The binder covered a mostly helical patch on an XRE family transcriptional regulator from Bacillales, where exposed hydrophobic side chains lay among charged ones. All structures and binding effects described here were computed, and none was measured experimentally.

Target: MSNIVEEHRKKLEKSQEEIATHLGISRQHYNAIENNRSKPSVELAKALAEVLGISWTIFFDNEVNT

Starting design: MSESEKEIKKLAEEILEHLEEIAKYGGKEELEEVAEEVKGSPSVEDLELAREIFRELREEVKRRGGSPSTRRMIRNVARSVKEELRAKRQ

This 90-residue minibinder approached through its third and fourth helices. Its Ile53, Met73 and Val77 covered the target's Val42, Trp56, Thr57 and Phe60. Around them, binder Glu56, Arg64 and Lys88 formed salt bridges with target Lys46, Asp61 and Glu43, respectively.

## Candidate 1: S80A

With S80A, predicted affinity rose. On binder helix 4, Ser80 had grazed target Pro40, Ser41, Val42 and Phe60, while alanine lightly touched only Val42 and Phe60. Removing a hydroxyl from these greasy surroundings probably helped. This became the running best.

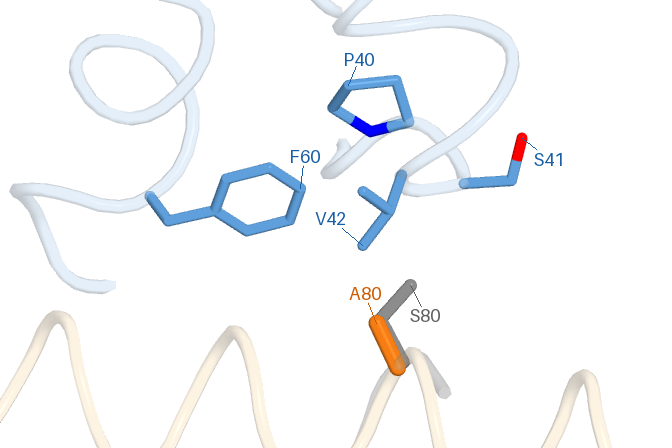
S80A beside target Pro40, Ser41, Val42 and Phe60, with the old side chain gray, the new one orange and target residues blue. Only one of the repeated predictions is pictured each time, with dashes for its possible hydrogen bonds; some don't hold up in repeat predictions, and the text doesn't count them.

## Candidate 2: K6E

K6E left predicted affinity essentially unchanged. The charge reversal lay on binder helix 1, where neither side chain held a contact with the target. It was not kept.

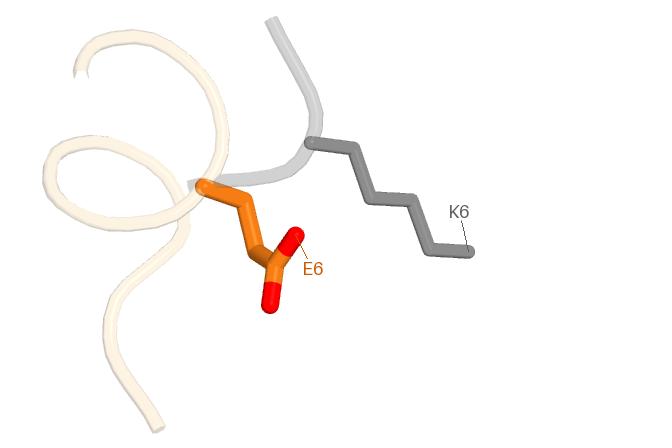
K6E, with no target residue close enough to draw.

## Candidate 3: K6E/R64L/M73I/R79L

K6E/R64L/M73I/R79L weakened the modelled interaction and was dropped. Binder Leu64 lost arginine's salt bridge to target Asp61, and Ile73 kept target Thr57 but exchanged Phe60 for Asp61. Positions 6 and 79 stayed out of contact. Binder Ser69 and Arg72 gained polar contacts with Asp61, but Ile53 and Glu56 no longer rested against target Trp56. The lost bridge and aromatic packing were plausible causes, though neither was isolated.

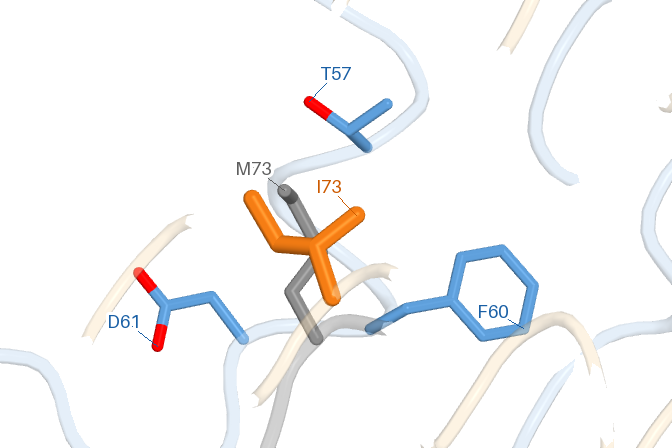
M73I near target Thr57, Phe60 and Asp61.

## Candidate 4: E7D

Predicted binding was about the same after E7D. This shortened an acidic side chain on binder helix 1 that engaged the target neither before nor after, and the running best stood.

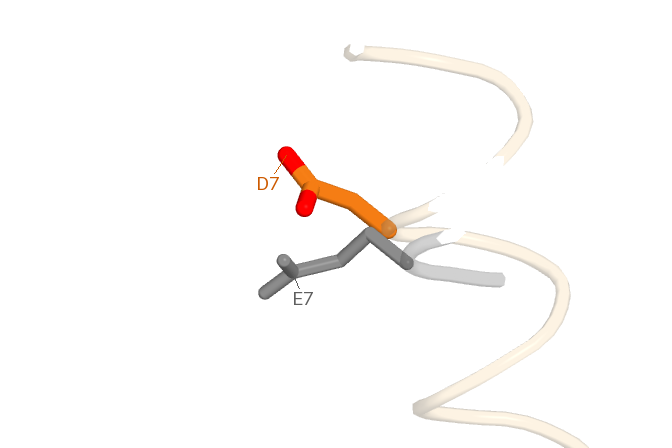
E7D, with no target residue within drawing range.

## Candidate 5: I53T

I53T was expected to enhance affinity. On binder helix 3, threonine preserved isoleucine's packing against target Val42 and Trp56 and added a hydrogen bond to Lys46. Its methyl and hydroxyl groups apparently suited this boundary between hydrophobic and charged surface. It joined S80A in the running best.

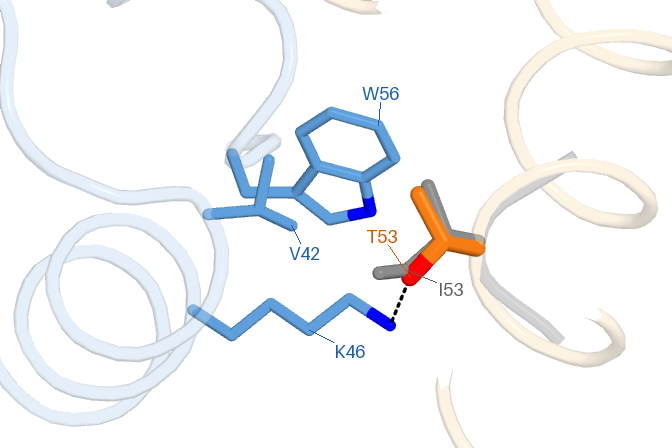
I53T among target Val42, Lys46 and Trp56.

## Candidate 6: E52P/T53N/E56Q/K88P

For E52P/T53N/E56Q/K88P, predicted affinity fell. Binder Asn53 hydrogen-bonded to target Glu43 and Lys46 and stayed against Val42, but left Trp56. Gln56 retained its contacts with Trp56 while losing the Lys46 salt bridge. Pro88 gave up the Glu43 bridge, and Pro52 a faint touch on Lys46. The prolines may also have strained their helices. Although binder Arg64 gained a hydrogen bond to target Thr57, the set was discarded.

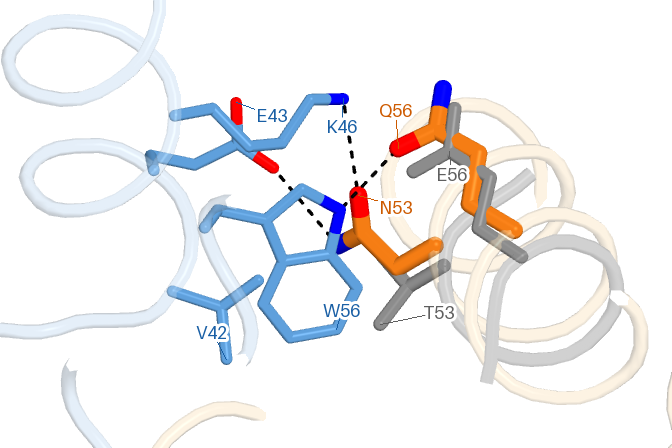
T53N and E56Q facing target Val42, Glu43, Lys46 and Trp56.

## Candidate 7: L49Y

L49Y made no appreciable difference to the modelled interaction. Leucine on binder helix 3 had only brushed target Glu43 and Lys46. Tyrosine lay against both and Val42, and hydrogen-bonded to the Glu43 backbone. However, binder Thr53 lost its packing with Val42, perhaps cancelling the gain. Leucine stayed.

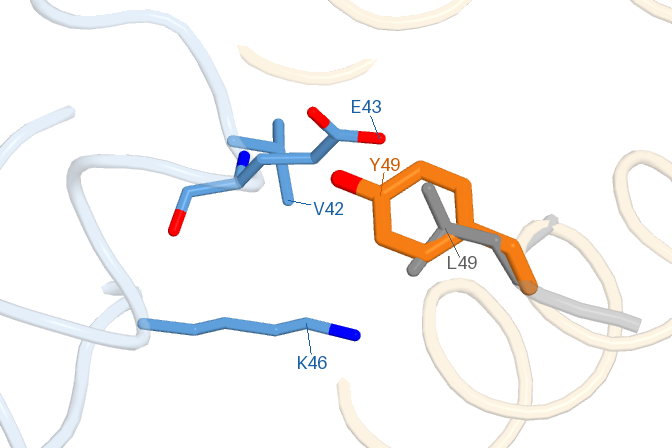
L49Y alongside target Val42, Glu43 and Lys46.

## Candidate 8: E56S

E56S was predicted to impair binding severely. Serine on binder helix 3 still touched and hydrogen-bonded to target Trp56, but the salt bridge to Lys46 disappeared. As a lone edit, it suggested that glutamate's charge and reach mattered greatly. Glutamate was retained.

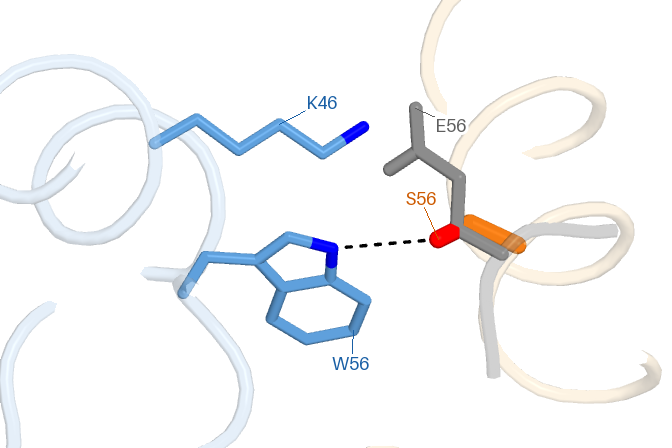
E56S next to target Lys46 and Trp56.

## Candidate 9: E56N/R64A/V77Q/E84G

Predicted affinity fell sharply with E56N/R64A/V77Q/E84G. The binder could not be placed reliably, so its new contacts were unknown. The edits removed the charges that had paired with target Lys46 and Asp61, put a polar group where Val77 had met Trp56 and Phe60, and deleted a side chain that had rested on Ser41 and Val42. Any of these could have contributed, and none was kept.

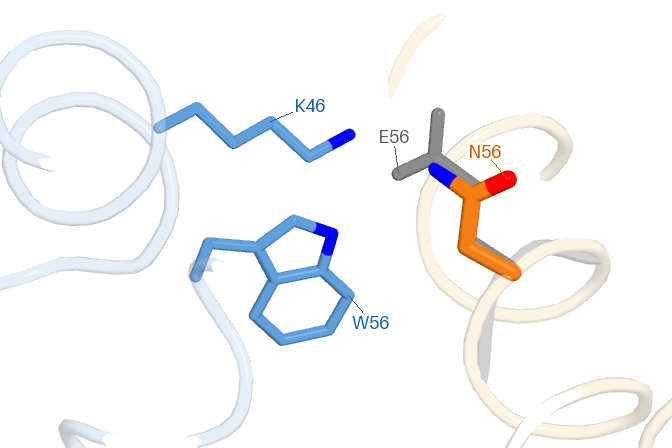
E56N laid onto the earlier design's pose, near target Lys46 and Trp56.

## Candidate 10: L16E/L49A/V61A/K88R

The modelled interaction got stronger with L16E/L49A/V61A/K88R. On binder helix 4, Arg88 maintained lysine's salt bridge to target Glu43. Ala49 shed leucine's marginal contacts, while binder positions 16 and 61 had no steady target partner in either form. These contacts did not explain the gain, and no single edit could be credited. All four entered the running best.

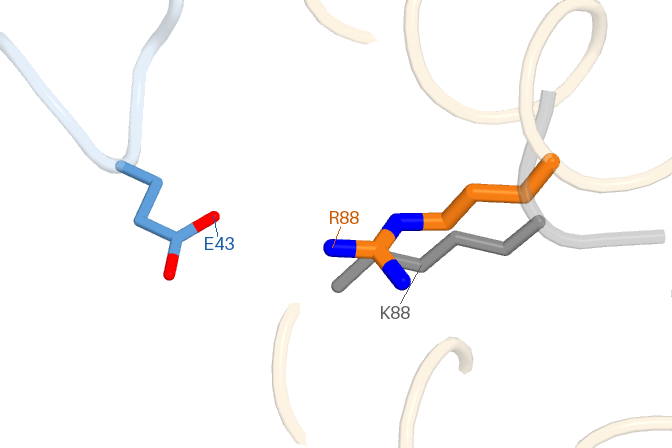
K88R opposite target Glu43.

## Candidate 11: P42E

After P42E, predicted affinity held roughly level. Neither side chain at this binder loop position engaged the target. The bridge from binder Arg88 to target Glu43 vanished, hinting that it was dispensable here. The edit was not adopted.

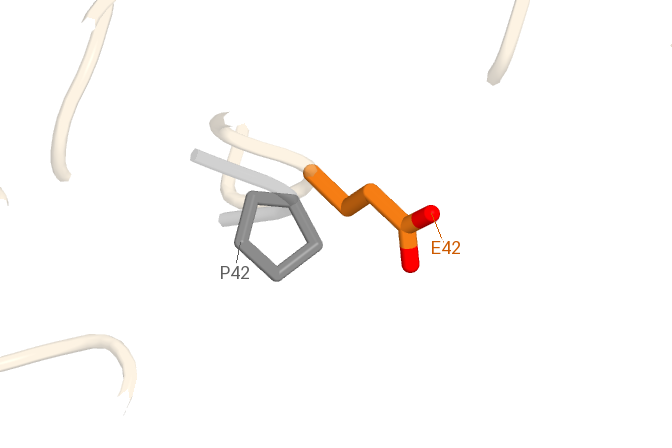
P42E, with no target residue near enough to show.

## Candidate 12: E60L/M73N/E84M/R88K

E60L/M73N/E84M/R88K was expected to reduce affinity greatly. Binder Leu60 still met target Thr57, and Lys88 still paired with Glu43. Asn73 left Thr57 to touch Phe60 and hydrogen-bond to Asp61, while Met84 lost glutamate's contact with Ser41 and its hydrogen bond to the Val42 backbone. The changes at binder positions 73 and 84 seemed the likelier causes, but were not separated. The running best remained.

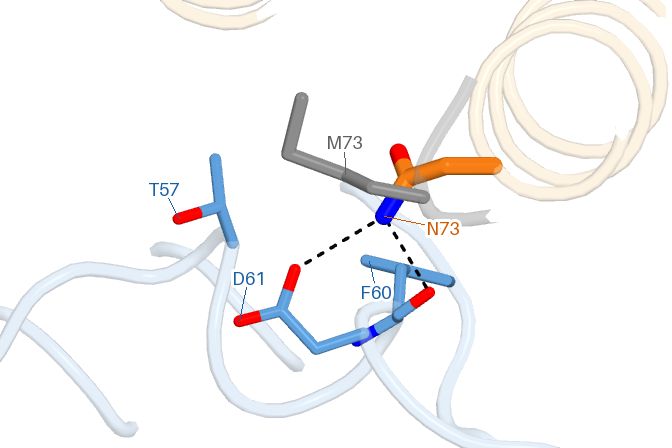
M73N beside target Thr57, Phe60 and Asp61.

## Candidate 13: T53Y/R64H/R72W/V81A

T53Y/R64H/R72W/V81A made the modelled interaction much weaker, leaving no trustworthy docking arrangement. Bulky aromatics replaced binder Thr53, which had fitted among target Val42, Lys46 and Trp56, and Arg72, which had contacted Glu63 and the Asp61 backbone. Histidine probably could not sustain Arg64's salt bridge, while Val81 had only skimmed Val42. Crowding and lost polar contacts were both possible, and the set was rejected.

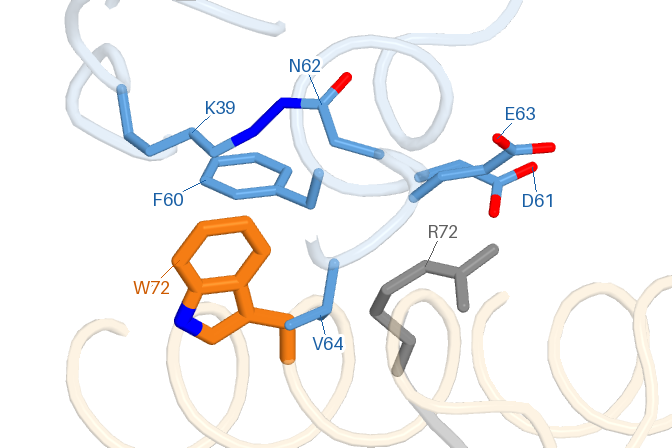
R72W near target Lys39, Phe60, Asp61, Asn62, Glu63 and Val64.

## Candidate 14: I8V

I8V brought a steep fall in predicted affinity, and the binder's placement became uncertain. Ile8 on helix 1 had no steady target contact, so the interface offered no explanation. Losing a methyl group may have disturbed the binder's own packing. Isoleucine stayed.

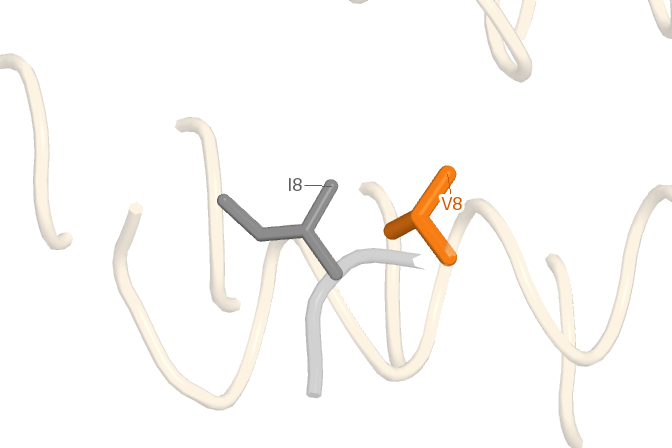
I8V laid onto the earlier design's pose, with no target residue close enough to draw.

## Candidate 15: E56D/M73F/R75N/V77F

With E56D/M73F/R75N/V77F, binding was predicted to suffer badly, and no dependable complex emerged. Aspartate kept binder position 56 acidic but shortened its reach toward target Lys46. Asn75 removed the charge that had paired with target Glu63, and the phenylalanines may have crowded Thr57, Trp56 and Phe60. The effects could not be disentangled, and nothing was carried forward.

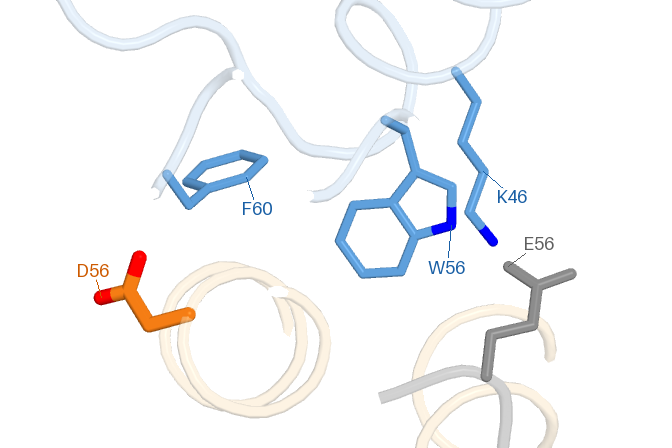
E56D laid onto the earlier design's pose, near target Lys46, Trp56 and Phe60.

## Candidate 16: R64S

R64S lowered predicted affinity. Serine on binder helix 3 lost the salt bridge to target Asp61 and found no other partner. Binder Met73 settled against Asp61, apparently without compensating. This fitted the earlier declines in candidates that replaced Arg64, and arginine was kept.

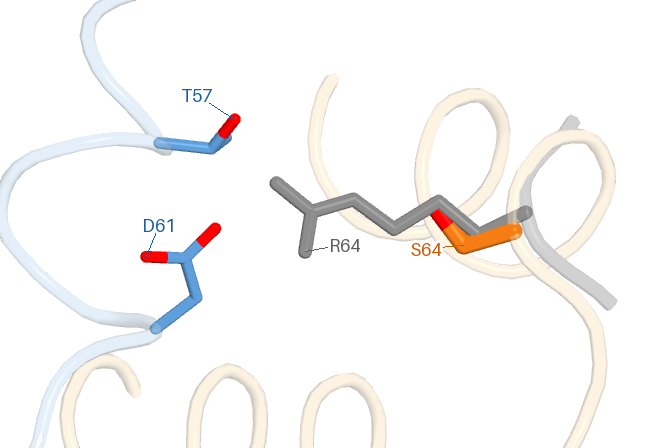
R64S near target Thr57 and Asp61.

## What the predictions favored

The best design overall was candidate 10, carrying L16E/L49A/I53T/V61A/S80A/K88R. Its predicted binding was far better than the starting design's, and its interface was modelled with confidence.

Final design: MSESEKEIKKLAEEIEEHLEEIAKYGGKEELEEVAEEVKGSPSVEDLEAARETFRELREEAKRRGGSPSTRRMIRNVARAVKEELRARRQ

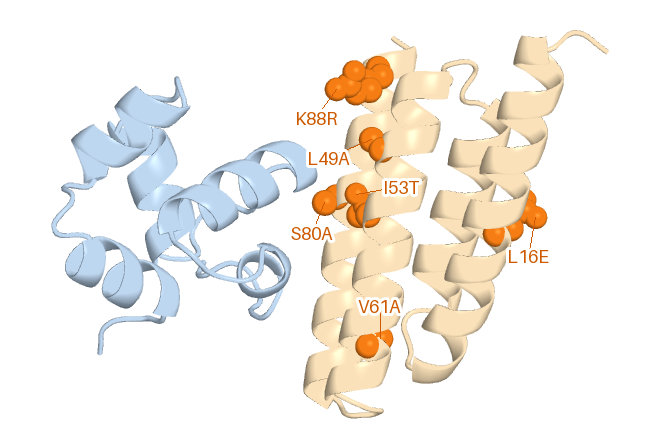
The final complex, with the target pale blue, the binder pale orange and side chains that differ from the start as orange spheres.

The predictions favored compact side chains over the target's Val42, Trp56 and Phe60. Binder position 80 preferred alanine to serine, and position 53 preferred threonine, which also bonded to Lys46. Binder Val77 and Asn76 covered Phe60, while Met73 and Glu60 covered Thr57, though none of these was tested alone.

Around that patch, the models favored long, complementary charges, above all binder Glu56 for target Lys46, followed by Arg64 for Asp61. Binder Arg72, Arg75, Glu84 and Arg88 completed the rim, with less evidence for their individual value.

The changes to avoid, by these predictions, were replacing Glu56 or Arg64 with short neutral residues and trimming Ile8, despite its lack of target contact. Helix prolines and bulky aromatics at binder positions 53, 72, 73 and 77 also looked unfavorable, but appeared only in combinations.